User: What surface does this nanobody cover on its target, a VapC family toxin of a type II toxin-antitoxin system from the TACK group?

Target: MILVDTDALIDSLREGKRLGDAISVLTALEYLRGISEEEREEAKRLLEESFDIIGLDNSVILKYCELYEKLRSRGEIVSDADLIIGATAIAKKMKLLTRNYKHFEKLEKYGLILEK

Starting nanobody: QVQLVESGGGMVQPGGSLRLSCAASGFTFSNYVMSWVRRAPGKGPEWVSTIRAVGGKANYADSVKGRFTISRDNAKNTLYLQMNSLKPEDTALYYCAASNLADLKTHWGQGTQVTVSS

Predicted starting complex, target first:
């Protein structure tokens, strides 16, 4: 299964092409907060019809905390958004589709697999 | 111009089968979530089934689950609905619908009639 990050989702929609099976609930939030209030419920319904939306269950939460500690101990900085998305992909054993390779490469040593 | 044209409807006895087709043009078919919606005489629209643009995951209304199969051929820009074990309550006008996250518009066909009677 392929998890699509927020920027890859937005670019795929702009280009009229979709290349993934799932998104993080954070990606859903980031996409939907940019939709007008009047259209948001319909956008959310269509998003749910298009992807599996992966929530923050125990495995994702614990993986996030593990990665956070490891990155902080090494002085490495990753945004909370990217860390949640990366933790989701690792915990659920999914490949991550992203155009932001530089943002996620730090997580490859902790089990993140990037979709080429 | 976006165009959705349904075909394959007709009259069939209970327990019979039909296969509906929806030919699409005027948009990039492979980017759209595709659905079947039906309207029975005297009733409002009822969602039947949806198939994702990617991966082909399909969802069904409980009333048709196990009897109907939605599929798509992105190379032919065509959506299908295989209907088996048809019942009188399946009698309806069946519409093809196409939805895209980019513009949030739903495009509709004109429908094809399915009549199930003895």
């Amino acid at each position: 299964m392929i998890l699509v990050d927020t920027d890859a989702l937005i670019d795929s929609l702009r280009e009229g092409k979709r290349l993934g099976d799932a998104i993080s609930v954070l990606t859903a939030l980031e996409y939907l907060r940019g939709i007008s209030e009047e259209e948001r419920e319909e956008a959310k319904r269509l998003l749910e019809e298009s992807f599996d939306i992966i929530g923050l269950d125990n495995s994702v939460i614990l993986k996030y905390c593990e990665l956070y500690e490891k990155l902080r101990s090494r002085g490495e900085i990753v945004s909370d958004a990217d860390l949640i998305i990366g933790a989701t992909a690792i915990a659920k054993k999914m490949k991550l589709l992203t155009r932001n390779y530089k943002h996620f490469e730090k997580l490859e040593k902790y089990g993140l697999i990037l979709e080429k | 111009q976006v165009q959705l044209v349904e075909s394959g409807g007709g009259m069939v006895q209970p327990g019979g089968s039909l296969r509906l087709s929806c030919a699409a043009s005027g948009f990039t078919f492979s980017n759209y979530v595709m659905s079947w919606v039906r309207r029975a005489p005297g009733k409002g629209p009822e969602w039947v089934s949806t198939i994702r643009a990617v991966g082909g995951k399909a969802n069904y209304a409980d009333s048709v689950k196990g009897r109907f199969t939605i599929s798509r051929d992105n190379a032919k820009n065509t959506l299908y609905l295989q209907m088996n074990s048809l019942k009188p309550e399946d009698t309806a006008l069946y519409y093809c619908a196409a939805s895209n996250l980019a513009d949030l518009k739903t495009h509709w066909g004109q429908g094809t009639q399915v009549t199930v009677s003895s």

Expert: It covers a hydrophobic helical patch made of target L13, Y31, L46 and L47, bordered by acidic side chains and a loop around target G16 and R18. Binder CDR3 lies on the patch, CDR1 meets the loop, and CDR2 follows target E49 through D52. All structures and binding outcomes here are computed, not measured. Each variant is made from and compared with the incumbent, the best design so far.

User: What does L101->D in CDR3 do?

Expert: It is disfavored by the calculation, so the starting design stays. Binder L101 rests against target L13, Y31, L46 and L47, and its backbone hydrogen bonds to that tyrosine. The variant has no reliable pose, but burying a charge among these hydrophobic residues is probably costly.

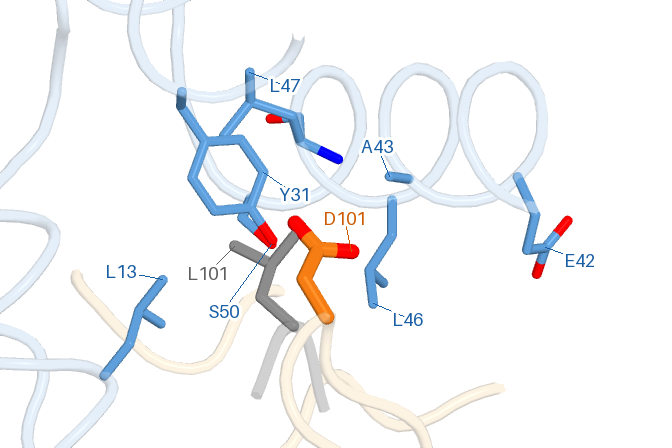
L101->D overlaid on the earlier pose, with the old side chain gray, the new one orange, and target residues including L13, Y31 and L46 blue. The close-ups each come from a single predicted structure, whose polar contacts are dashed; the text goes by what most predictions agree on, which may be fewer bonds.

User: What about N31->W in CDR1 with L101->I?

Expert: The calculation is about indifferent, and neither is kept. Binder N31 hydrogen bonds to the backbone of target G16, while the new residues cannot be placed with confidence. Isoleucine may preserve the hydrophobic character of leucine, though the two substitutions could also offset each other.

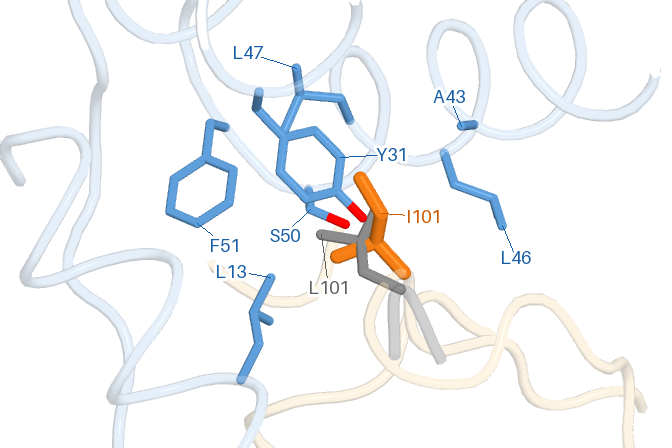
L101->I among target L13, Y31, L46 and L47.

User: And A102->L with L104->Y, both in CDR3?

Expert: This pair comes out roughly level, leaving the incumbent in place. Binder A102 grazes target L13, and binder L104 lies against target E39 and A43. Larger side chains bring no evident net benefit, and the pose is too uncertain to say why.

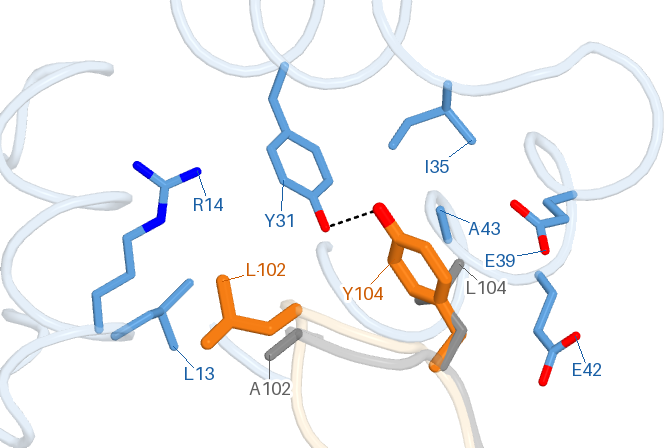
A102->L and L104->Y near target L13, E39 and A43.

User: How does A53->R in CDR2 fare with N100->S in CDR3?

Expert: The pair is favored by the calculation and gives a new incumbent. Binder A53 only brushes target R18. The arginine lies against target L19 and S50, hydrogen bonds to the backbone of L19, G20 and S50, and pairs its own backbone with that of target E49. Its long side chain, tipped with hydrogen bond donors, suits exposed carbonyls.

Binder N31 also switches from target G16 to the backbone of K17 and L19, while binder T28 takes over the G16 bond. Binder position 100 hardly meets target L46 either way, so arginine is the likelier contributor, although this variant does not isolate it.

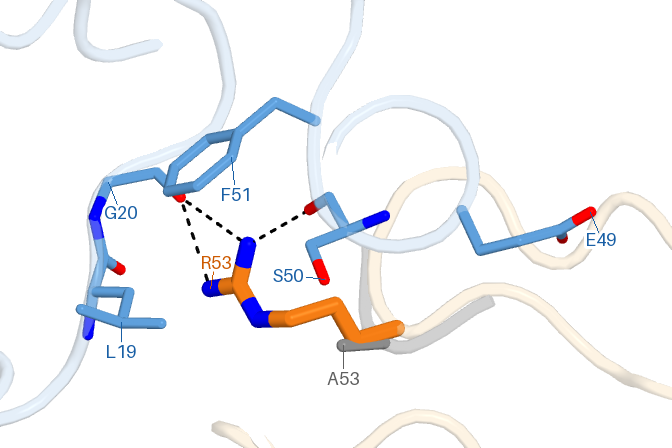
A53->R beside target L19, G20, E49 and S50, with the old binder overlaid on the new pose.

User: What happens with R53->K?

Expert: Lysine is disfavored, and binder R53 stays. No trustworthy pose emerges. Since the positive charge is conserved, the result suggests that arginine's reach and branched tip matter for bridging the backbone of target G20 and S50.

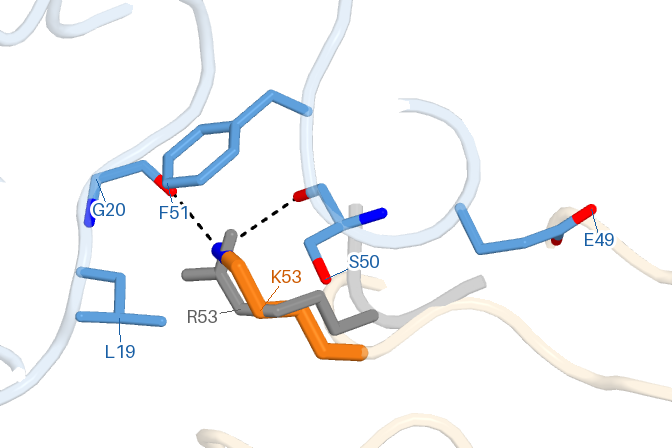
R53->K beside target L19, G20 and S50.

User: What of N31->D with A102->V?

Expert: The calculation disfavors them, so both are dropped. Binder N31 bonds to the backbone of target K17 and L19, while binder A102 only skims target L13. Aspartate lacks the amide's donor group, a plausible cause, but the pose is unresolved and valine may contribute.

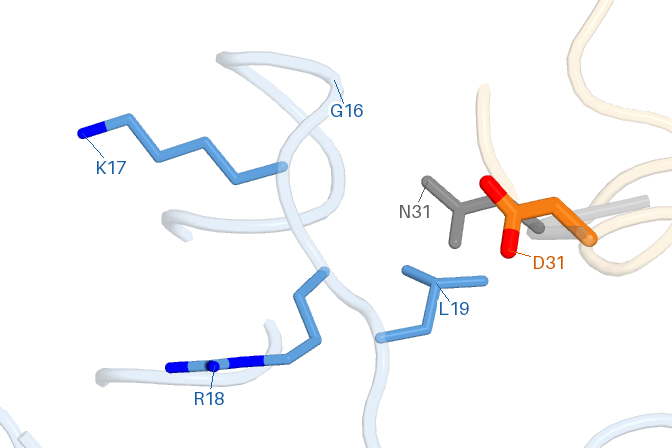
N31->D at the target loop from G16 to L19.

User: How about S99->R in CDR3?

Expert: This substitution is favored and joins the incumbent. Serine touches target L46. Arginine keeps that contact and adds salt bridges to target E42 and E49, apparently having the length to reach the acids on either side of the leucine.

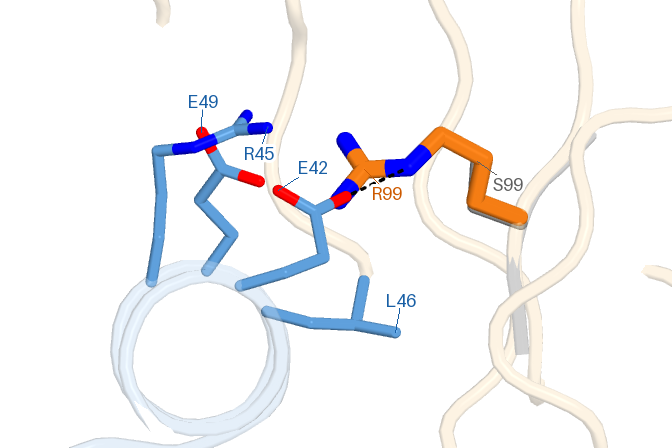
S99->R with target E42, R45, L46 and E49.

User: What does V33->Q in CDR1 do?

Expert: It is strongly disfavored by the calculation, and valine remains. Binder V33 sits against target L46 and E49. Glutamine's placement is uncertain, but a longer, polar side chain probably fits poorly where a compact hydrophobic one meets the helix.

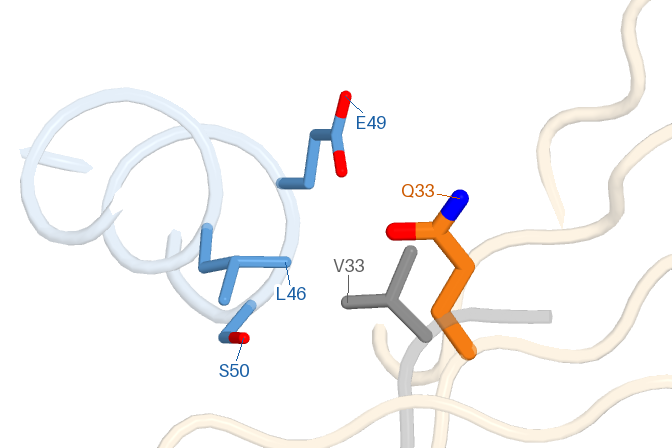
V33->Q facing target L46, E49 and S50.

User: And V33->N together with V54->L in CDR2?

Expert: The calculation disfavors this pair by a wide margin, so the incumbent holds. Asparagine still touches target E49 and gains a hydrogen bond to S50, but loses L46. Binder L54 only grazes target D21, against which valine rests. Binder R52 changes backbone partners, and binder R53 loses its bonds to target L19 and E49. Lost packing and a disturbed CDR2 could both matter.

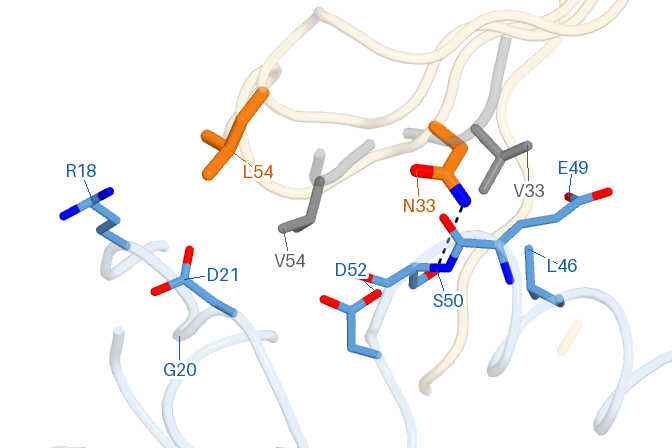
V33->N and V54->L with target D21, L46, E49 and S50.

User: What is the outcome of T28->L in CDR1?

Expert: Leucine is favored by the calculation and carried forward. It trades threonine's hydrogen bond to the backbone of target G16 for packing against target R18. Arginine has a hydrocarbon stem, which may offer leucine a useful surface despite the charged tip.

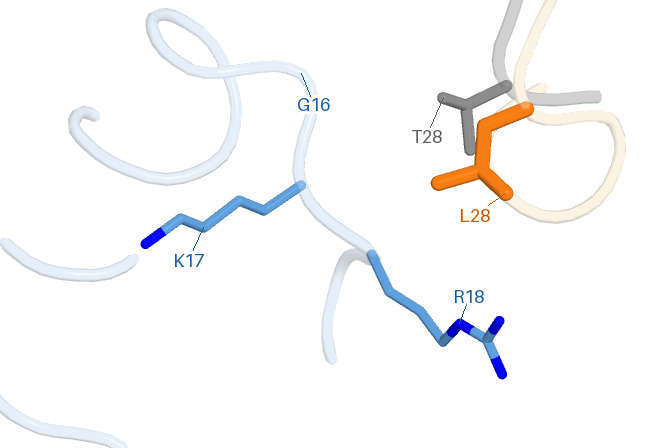
T28->L near target G16, K17 and R18.

User: How does N31->Y fare?

Expert: It is disfavored, and asparagine is retained. Tyrosine spreads over target L13, G16, K17 and L19 and bonds to the backbone of S12 and K17, but gives up the L19 bond. Elsewhere, binder L28 slips from target R18 to G16, binder R52 loses a bond to target E48, and binder V54 leaves target D21. The ring seems to gain its contacts at the expense of others.

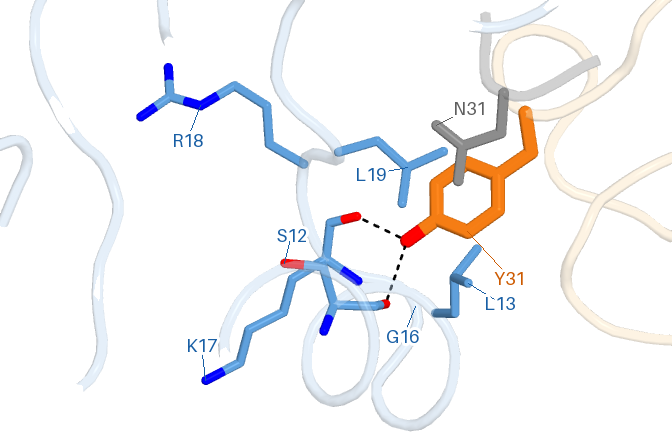
N31->Y with target S12, L13 and the loop from G16 to L19.

User: What about L28->Q?

Expert: The calculation disfavors glutamine, so binder L28 stays. Both side chains lie against target R18, and the contacts alone do not explain the difference. A nonpolar partner may simply suit that surface better.

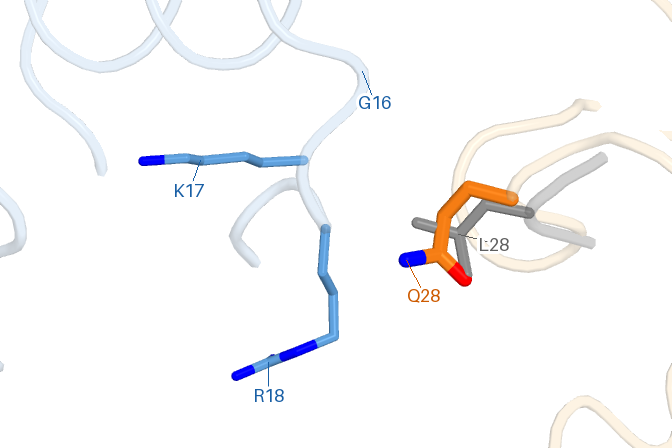
L28->Q near target G16, K17 and R18.

User: What happens with L28->T and R53->A together?

Expert: This double reversion is heavily disfavored and is discarded. Threonine touches target G16 in place of R18. Alanine scarcely reaches target L19, and the bonds to target G20, S50 and E49 from this position disappear. That fits an important role for binder R53, though the loss of leucine probably contributes too.

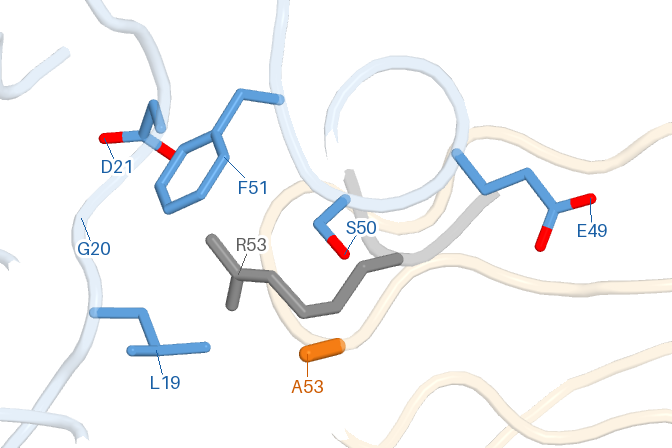
R53->A beside target L19, G20, E49 and S50.

User: And R52->H in CDR2 with L104->N?

Expert: Together they are favored by the calculation, and both enter the incumbent. Histidine keeps the backbone bond to target E48 and the packing against E49, while giving up the F51 bond and the D52 salt bridge. Binder L104 by now only skims the target helix, and asparagine makes no lasting contact there.

Elsewhere, binder S30 gains a hydrogen bond to target R18, and binder A102 settles against target L13. Better seating or the removal of an underused hydrophobic side chain might explain the gain, but neither substitution can be credited alone.

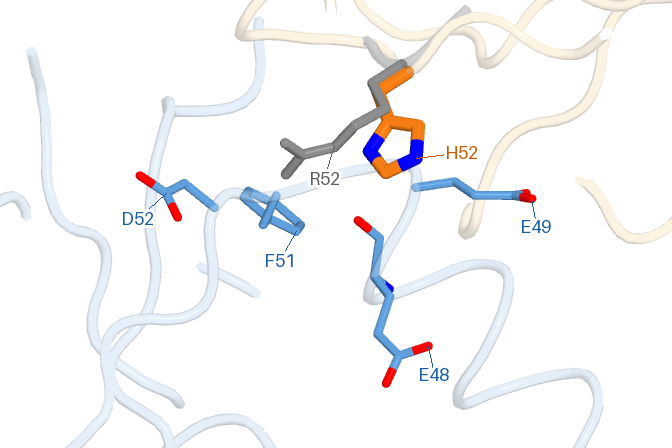
R52->H with target E48, E49, F51 and D52.

User: What does N31->H do?

Expert: Histidine is disfavored here, leaving the incumbent unchanged. It touches target G16 and L19 and keeps the backbone bond to K17, but the bond to L19 goes, as does that between binder S30 and target R18. As with tyrosine, a ring seems unable to reproduce the small amide's bonding geometry.

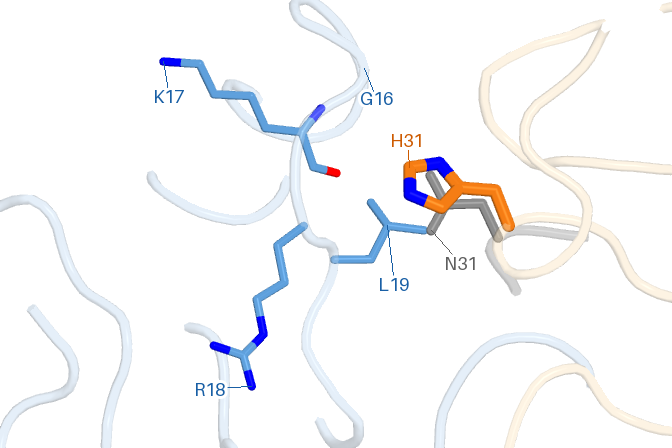
N31->H at the target loop from G16 to L19.

User: How about V33->L?

Expert: The calculation strongly disfavors it, and valine stays. Leucine still meets target L46 and E49, yet binder R99 loses its salt bridge to that glutamate and binder S30 its bond to target R18. Hydrophobicity alone appears insufficient, with the larger, differently branched side chain probably unsettling the fit.

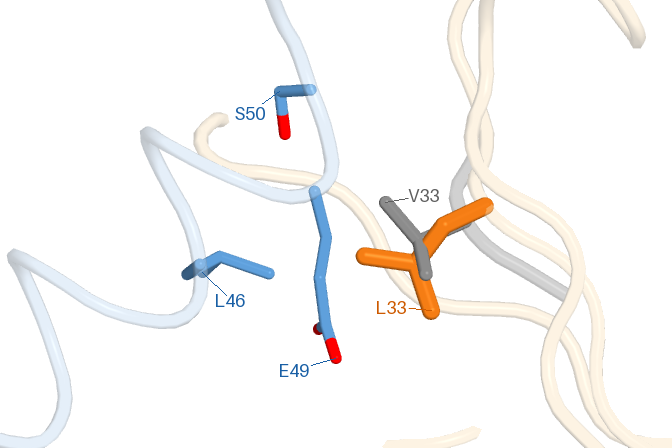
V33->L facing target L46, E49 and S50.

User: What of L28->F with L101->M?

Expert: The pair is disfavored, so both leucines remain. Phenylalanine lies against target K17 instead of R18. Methionine touches the same target residues as leucine, namely L13, Y31, L46, L47, S50 and F51, but binder V33 and R99 both lose their packing with target L46. Either substitution could be responsible.

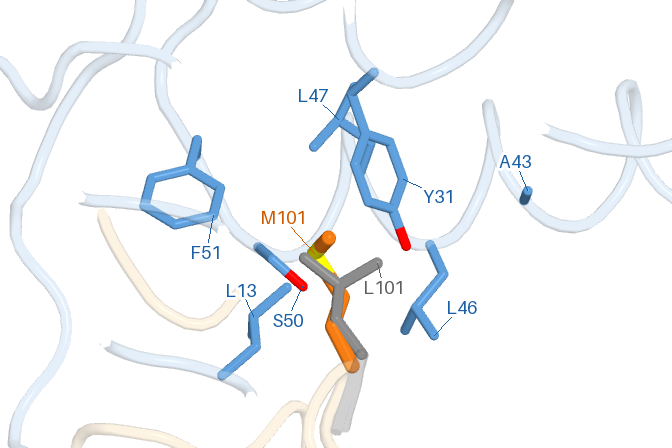
L101->M among target L13, Y31, L46, L47 and F51.

User: And V33->L with R53->S?

Expert: This variant is sharply disfavored by the calculation and is not adopted. It has no dependable pose. Serine is probably too short to span target G20 and S50 as arginine does, but V33->L already carries a large penalty alone, so serine's share is unknown.

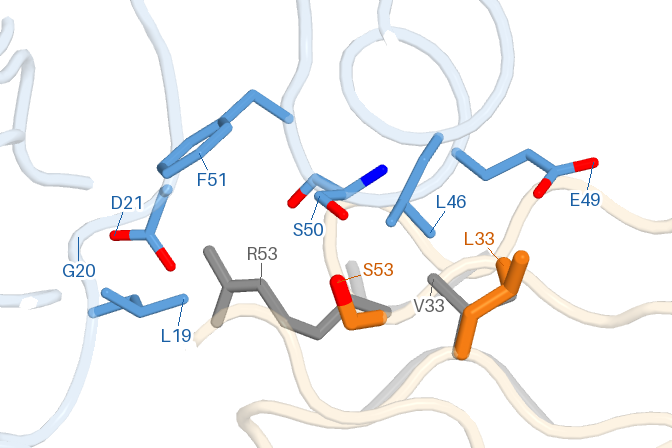
V33->L and R53->S overlaid on the earlier pose, with target L19, G20, L46, E49 and S50.

User: Which design comes out best overall?

Expert: The one carrying T28->L, R52->H, A53->R, S99->R, N100->S and L104->N. It is strongly favored over the start by the calculation, and its interface is predicted with confidence.

Final nanobody: QVQLVESGGGMVQPGGSLRLSCAASGFLFSNYVMSWVRRAPGKGPEWVSTIHRVGGKANYADSVKGRFTISRDNAKNTLYLQMNSLKPEDTALYYCAARSLADNKTHWGQGTQVTVSS

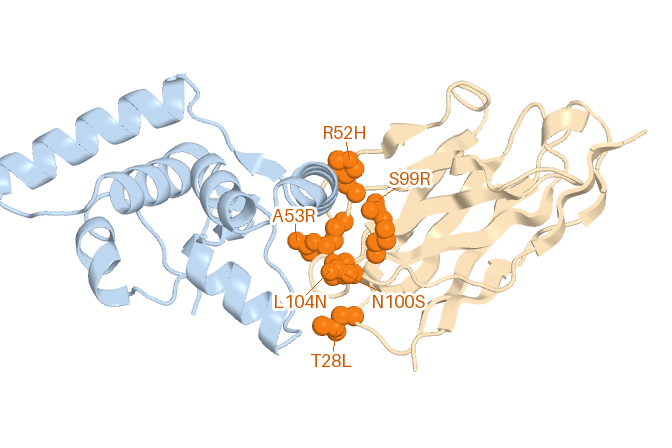
The whole final complex, with the target pale blue, the binder pale orange, and side chains that differ from the start as orange spheres.

User: What does this target want from a binder?

Expert: The predictions favor a closely fitted hydrophobic center, with binder L101 on the patch around target L13, Y31, L46 and L47, and compact binder V33 against target L46 and E49. Isoleucine may be tolerated at binder position 101, though it appears only in a pair.

Around that center, they favor arginine at binder position 53 to bond to exposed target backbone, and at position 99 to pair with target E42 and E49. Along the target loop, they prefer the small amide of binder N31 for backbone bonds and binder L28 against target R18. Binder H52 and N104 are supported only together, and binder S100 only alongside R53.

The predictions argue most strongly against larger or polar residues at binder position 33. They also discourage aspartate at 101, rings at 31, glutamine at 28 and lysine at 53. A substitution that keeps or adds local contacts can still lower predicted binding, so each is best judged across the whole interface.